Q: The target is PGA biosynthesis protein CapC from Bacillus subtilis: MFGSDLYIALILGVLLSLIFAEKTGIVPAGLVVPGYLGLVFNQPVFILLVLLVSLLTYVIVKYGLSKFMILYGRRKFAAMLITGIVLKIAFDFLYPIVPFEIAEFRGIGIIVPGLIANTIQKQGLTITFGSTLLLSGATFAIMFVYYLI

The starting binder is a nanobody: QVQLVESGGGMVQPGGSLRLSCAASGFTISKYVMSWVRRAPGKGPEWVSDIRGRLGRTYYADSVKGRFTISRDNAKNTLYLQMNSLKPEDTALYYCVKYEFPPQPGNGSWGQGTQVTVSS

The two are predicted to dock like this:
């Protein structure tokens, strides 16, 4: 019942992200991110929390970890992803605000902050947050119409 | 306020038929995912069927496919479950559930349930 809706939203989010990148040249914040956030777009506190965790991930890697390690290319991507996963797990333990009760959805949500953080590093904060919210909102709107028909 | 009132349960012999009704008030059933969920004695909730959207798309659990038919009457704001070829395994408390968008296990509004007992 519930699992198939996640896959539909993820596929739709990927399609919208690819079309957006082709039309604008702006690289989306991970192809799965708009689909995932689109399903919870009606919960602005959760969206804000994810964006704050992604920003914190970016700051920690760029200004913290880079002082102790040489981060370049794939190493920097891995650092963003791992730091984001650790922070997301820690926040979920401390402040369990969880809109997804299905374990598969929670697994995808663990990687989302790191993916956003890596895109902030590549494209800057404003473009990343703006494009992510736009595509997530579009995904949510299309899913809403799908449920109406 | 949202209200869901199930009816039509009872005792029936194996192979028999029952039709469950769920009268809904406080919302329009065609705008939401409406489902039937059952809870057998000593077991957790089991999804049975749902009906979605204005087109009335229907979905069934494999255990009931071909035997049960979900339907609705939008004019009466009522959800139905036609249960045919009933088996003792179908004995359960049947709930009518309204889900918010997007549907998730935790965002359902549940009725009180109607008991269905299949026994010789």

Where does it sit?

A: The site combines the target's N-terminus, the regions around Leu39 and Phe100, and the hydrophobic C-terminal stretch from Phe140 to Ile149. All structures and binding effects here are computed, not measured. Numbering runs sequentially along each chain, rather than by an antibody scheme, and each candidate is made from, and compared with, the best design so far.

Q: Binder Pro102, in CDR3, grazes target Leu39 and Asn42. Does the mutation p.Pro102Trp strengthen binding?

A: No, predicted binding weakens. No reliable pose emerges, though the loop may need proline's rigidity or compactness.

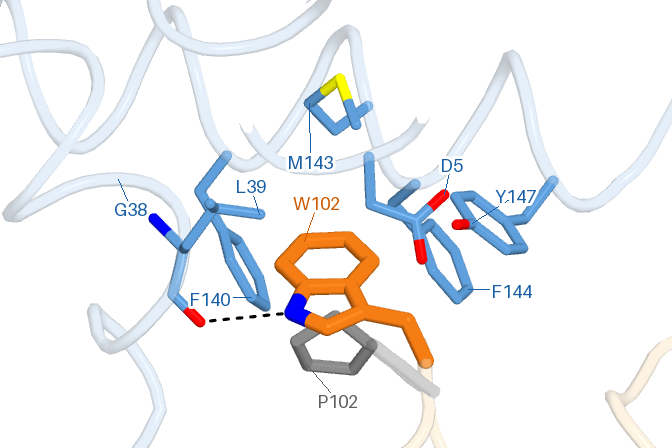
The p.Pro102Trp site, with the old side chain gray, the new one orange, and target residues including Leu39 and Phe140 blue. The close-ups each come from a single predicted structure, whose polar contacts are dashed; the text counts only contacts that most of the models share.

Q: Binder Gln104, in CDR3, only brushes target Phe2, Pro99 and Phe100. Does p.Gln104Phe make a better binder?

A: Yes, it is predicted to be better, and is carried forward. The ring packs against target Phe2, Asp5, Leu6, Leu39, Phe100 and Ile102, probably filling a largely hydrophobic pocket. Nearby, the backbones of binder Phe101 and Pro105 gain hydrogen bonds to target Asn42 and Glu101, respectively.

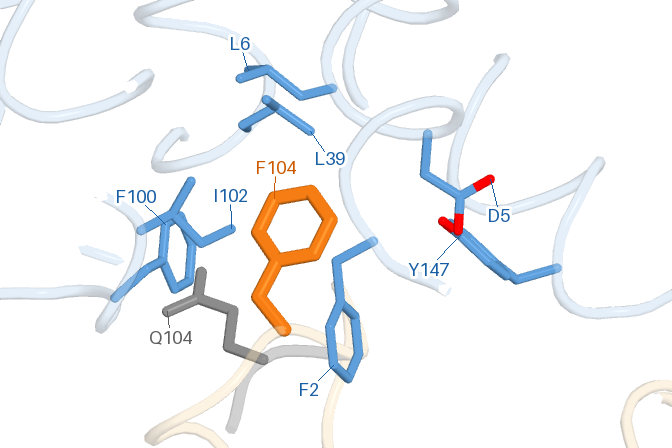
Mutation p.Gln104Phe, with target Leu6, Leu39, Phe100 and Ile102.

Q: Binder Pro103, in CDR3, rests against target Tyr147. Does p.Pro103Ile enhance affinity?

A: No, predicted affinity is comparable, so proline stays. Isoleucine adds contact with target Phe2 and a backbone hydrogen bond to Asp5, but binder Arg52 loses its salt bridge to that aspartate. Gains and losses may cancel.

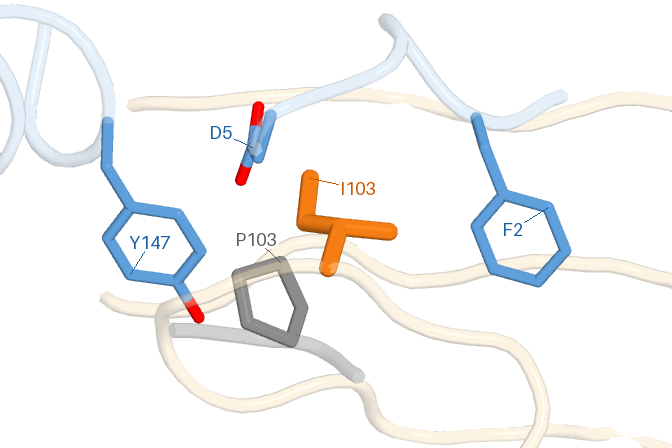
Mutation p.Pro103Ile, with target Phe2, Asp5 and Tyr147.

Q: Binder Ser30, in CDR1, has no lasting target contact. Does the p.Ser30Ile candidate lose affinity?

A: No, it gains predicted affinity and becomes the best design so far. Isoleucine makes no lasting contact either, so contacts don't explain the gain.

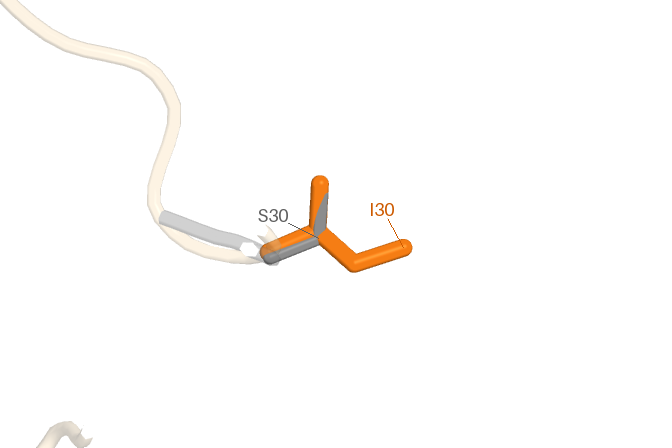
Mutation p.Ser30Ile, with no target residue close enough to draw.

Q: Binder Phe104 sits among target Asp5, Leu6, Leu39, Phe100 and Ile102. Does p.Phe104Val bring stronger binding?

A: No, computed binding weakens sharply, and the pose is uncertain. Valine is hydrophobic, but probably too short to replace the ring.

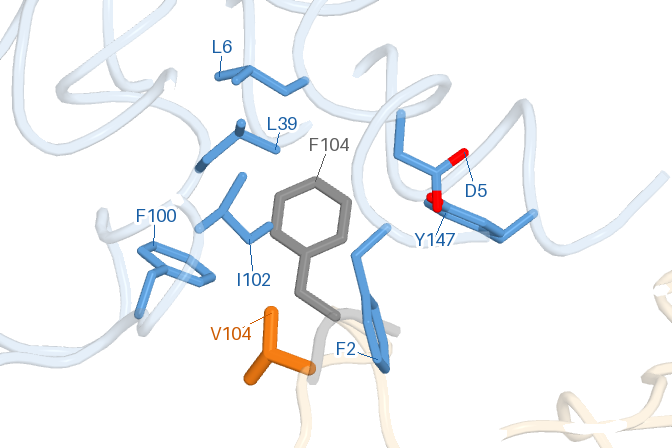
Mutation p.Phe104Val, with target Leu6, Leu39 and Phe100.

Q: Binder Phe101, in CDR3, lies against target Phe140, Met143, Phe144 and Tyr147, and its backbone hydrogen-bonds to Asn42. Is the p.Phe101Val candidate a better binder?

A: No, it is predicted to be far poorer, with no dependable placement. This broad hydrophobic helix face likely needs a larger side chain.

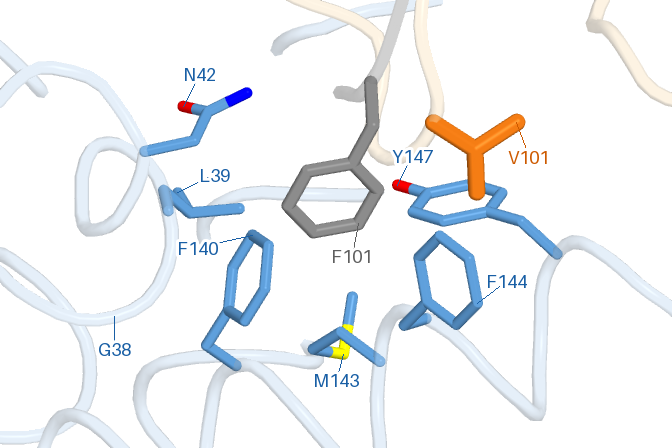
Mutation p.Phe101Val, with target Phe140, Met143, Phe144 and Tyr147.

Q: Binder Gly106, in CDR3, skims target Glu101. Does p.Gly106Arg enhance affinity?

A: No, modelled affinity is diminished. Arginine only brushes target Glu101 and its surroundings, forming no salt bridge, while binder Pro102 loses its packing against target Phe100. The added bulk may shift the loop.

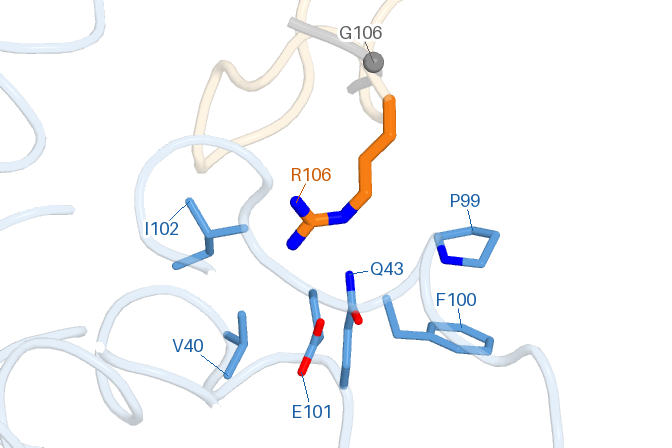
Mutation p.Gly106Arg, with target Gln43, Phe100 and Glu101.

Q: Does p.Phe104Ser, replacing the binder's ring beside target Leu39 and Phe100, cost affinity?

A: Yes, the predicted loss is large. No convincing pose results; small, polar serine presumably leaves the pocket unfilled.

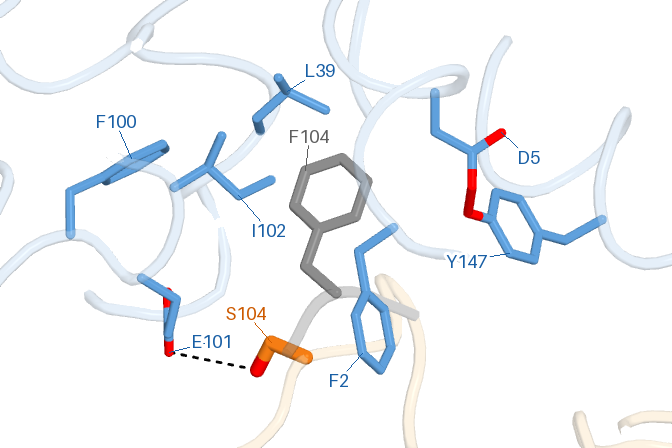
Mutation p.Phe104Ser, with target Leu39, Phe100 and Ile102.

Q: Binder Pro102 now presses against target Leu39 and Phe100. Does p.Pro102Glu strengthen binding?

A: No, predicted binding is far weaker, and the pose is unresolved. As with tryptophan, losing proline may unsettle the loop, and a charge probably suits these hydrophobic neighbors poorly.

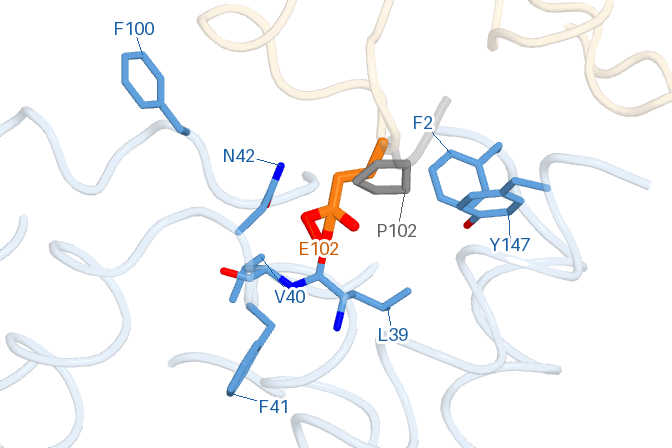
Mutation p.Pro102Glu, with target Leu39, Asn42 and Phe100.

Q: Binder Arg54, in CDR2, forms backbone-to-backbone hydrogen bonds with target Leu148 and Ile149. Does p.Arg54Met make a better binder?

A: No, the two are predicted to be on par, so methionine isn't adopted. The same bonds persist, plausibly because they don't involve the side chain.

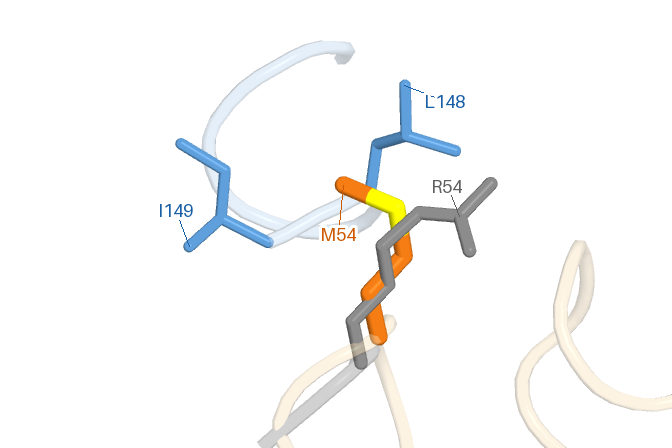
Mutation p.Arg54Met, with target Leu148 and Ile149.

Q: Binder Phe104 contacts the pocket around target Leu6, Leu39 and Phe100. Does reverting it with p.Phe104Gln enhance affinity?

A: No, computed affinity falls. Glutamine keeps contact with target Phe100 and hydrogen-bonds to the target Pro99 backbone, but gives up the remaining pocket. Its reach may explain why it suffers less than valine or serine.

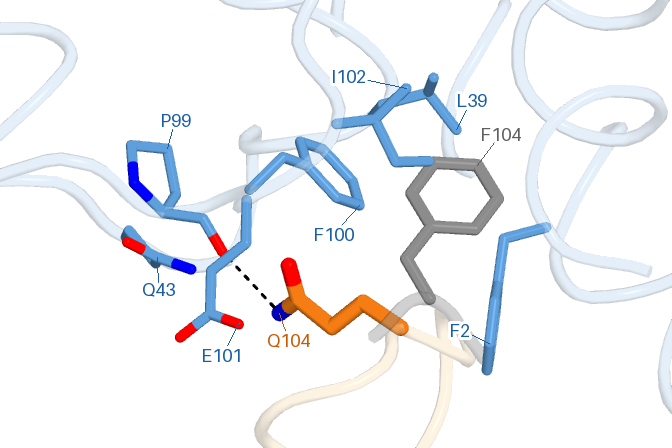
Mutation p.Phe104Gln, with target Pro99 and Phe100.

Q: Binder Val33, in CDR1, lightly touches target Tyr147. Does the p.Val33Pro candidate lose affinity?

A: Yes, predicted affinity drops steeply. Proline packs against that tyrosine, but binder Trp47, Arg52 and Tyr59 lose packing with target Phe2, Tyr147 and Met1, respectively. Proline may distort the backbone supporting this face.

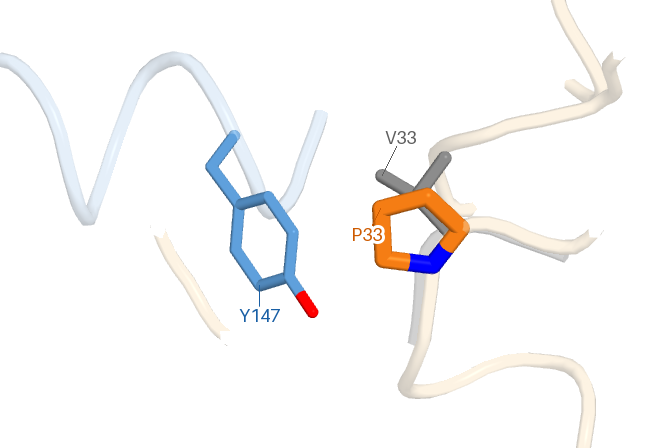
Mutation p.Val33Pro, with target Tyr147.

Q: Binder Arg57, in CDR2, hydrogen-bonds to the backbone of target Tyr146 and Ile149. Does p.Arg57Trp bring stronger binding?

A: No, predicted binding roughly matches the best design so far, and arginine stays. Tryptophan merely grazes target Ile149, suggesting those bonds are dispensable.

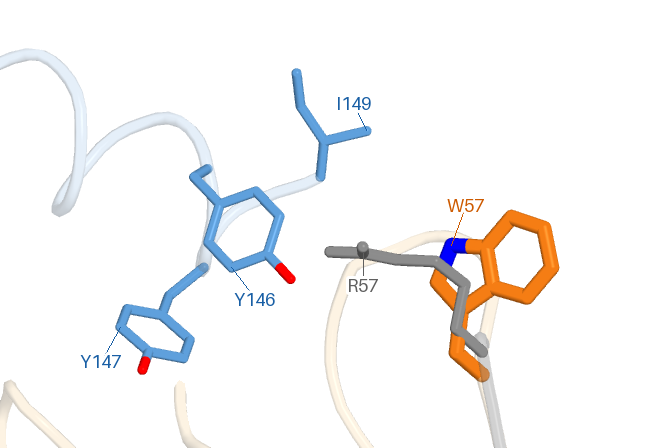
Mutation p.Arg57Trp, with target Tyr146, Tyr147 and Ile149.

Q: Binder Arg54 pairs its backbone with target Leu148 and Ile149. Is the p.Arg54Ile candidate a better binder?

A: Yes, it is predicted to be better, and the mutation is kept. The backbone bonds remain, and binder Phe101 gains packing against target Leu39. Since methionine made little difference, isoleucine's branched shape, perhaps steadying the backbone, is a likelier cause than charge removal alone.

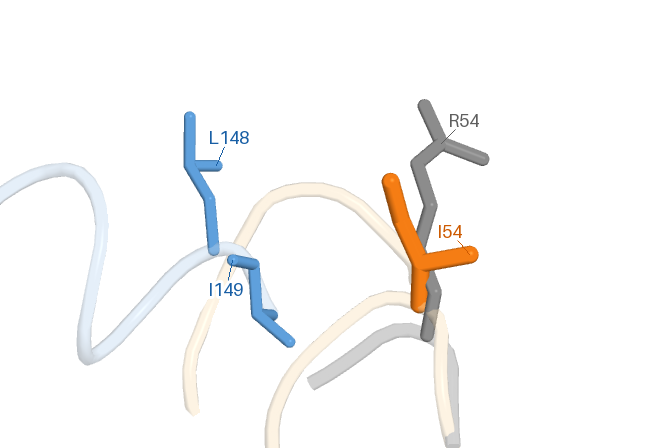
Mutation p.Arg54Ile, with target Leu148 and Ile149.

Q: Binder Pro105, in CDR3, contacts target Phe2 and Ile102 and shares a backbone hydrogen bond with target Glu101. Does p.Pro105Arg enhance affinity?

A: No, expected affinity is diminished. Arginine lies against target Met1 instead, and binder Phe101 and Pro102 lose their packing with target Leu39. Proline probably holds the loop in register.

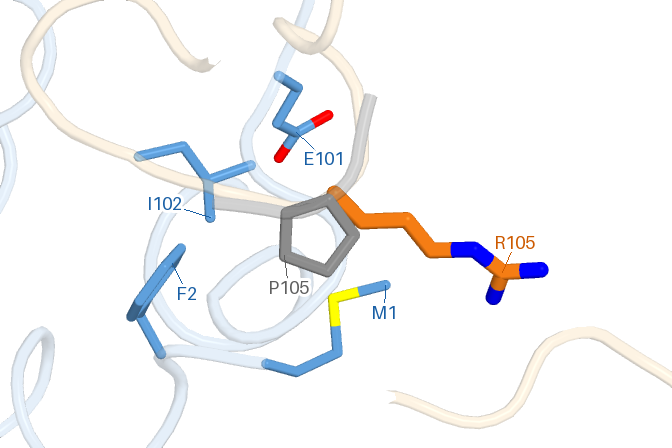
Mutation p.Pro105Arg, with target Met1, Phe2, Glu101 and Ile102.

Q: Binder Gly53, in CDR2, just reaches target Tyr147, Leu148 and Ile149. Does p.Gly53Val cost affinity?

A: Yes, a large loss is predicted, with no trustworthy pose. There may be no room for a side chain, or the turn may need glycine's flexibility.

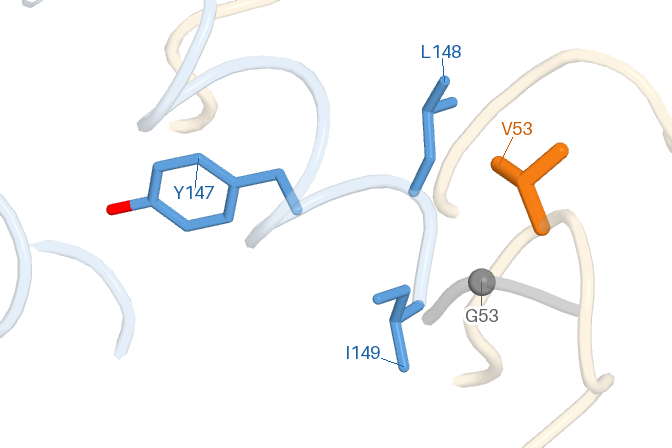
Mutation p.Gly53Val, with target Tyr147, Leu148 and Ile149.

Q: Binder Phe104 still contacts target Asp5, Leu6, Leu39, Phe100 and Ile102. With binder Ile54 in place, does p.Phe104Val strengthen binding?

A: No, predicted binding is again far weaker. Valine reaches only target Phe2 and Phe100, and binder Pro105 loses its backbone bond to target Glu101, supporting the idea that size matters here.

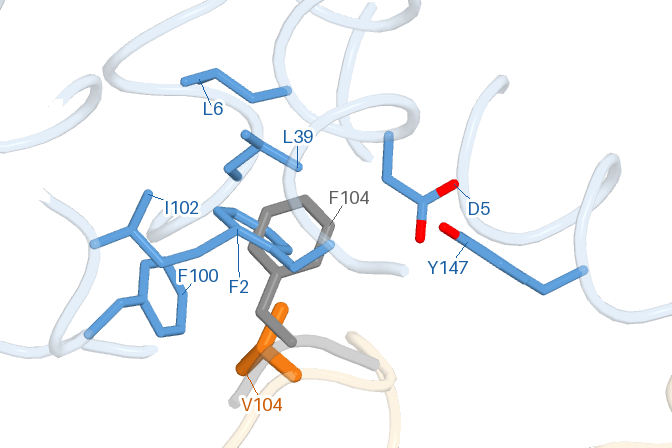
Mutation p.Phe104Val, with target Phe2, Leu39 and Phe100.

Q: Binder Pro105 lies along target Phe2, Glu101 and Ile102. Does p.Pro105Tyr make a better binder?

A: No, it is predicted to be slightly poorer. Tyrosine hydrogen-bonds to target Asn42 and Gln43, while binder Pro102 loses packing against target Leu39 and Phe100. The new bonds may partly offset the loss of proline.

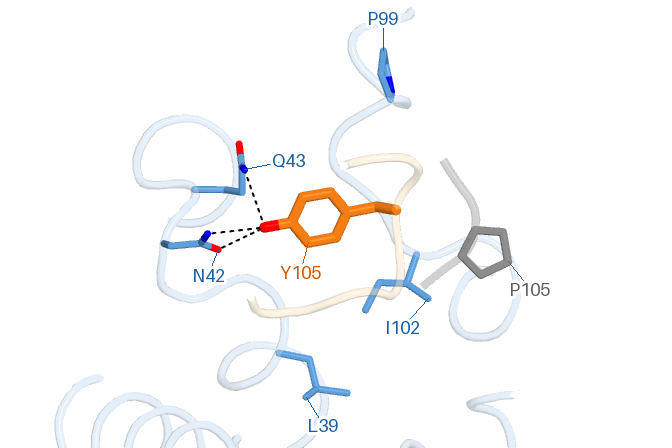
Mutation p.Pro105Tyr, with the old binder laid onto the new pose near target Asn42 and Gln43.

Q: Which design comes out best overall?

A: The one carrying p.Ser30Ile, p.Arg54Ile and p.Gln104Phe: QVQLVESGGGMVQPGGSLRLSCAASGFTIIKYVMSWVRRAPGKGPEWVSDIRGILGRTYYADSVKGRFTISRDNAKNTLYLQMNSLKPEDTALYYCVKYEFPPFPGNGSWGQGTQVTVSS

It is predicted to bind far better than the starting nanobody, with moderate confidence in the modelled interface.

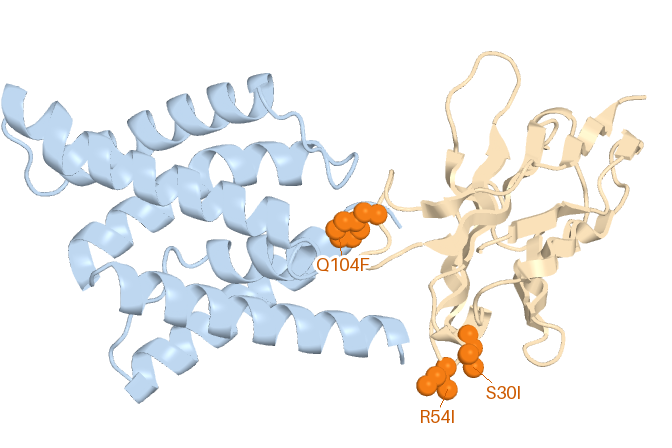
The final complex, with the target pale blue, the binder pale orange, and side chains that differ from the start as orange spheres.

Q: What does this target want from a binder?

A: The predictions favor a hydrophobic CDR3 with two large aromatic anchors: binder Phe101 against the target's C-terminal helix, and binder Phe104 among target Leu6, Leu39, Phe100 and Ile102. They favor prolines at binder positions 102 and 105, probably to position those rings.

In CDR2, they favor Gly53 and Ile54, with the backbones of binder Ile54 and Leu55 bonding to the target's C-terminal residues. Binder Trp47 and Tyr59 cover target Met1, and binder Arg52 pairs with target Asp5, though no mutation tests these directly. Binder Ile30 is favored for unclear reasons, while positions 103 and 57 tolerate the replacements tried.

The predictions argue against shrinking either anchor, placing charged residues at binder positions 102, 105 or 106, adding bulk at 53, or putting proline at 33. A new contact tends to be a poor trade when it displaces existing packing.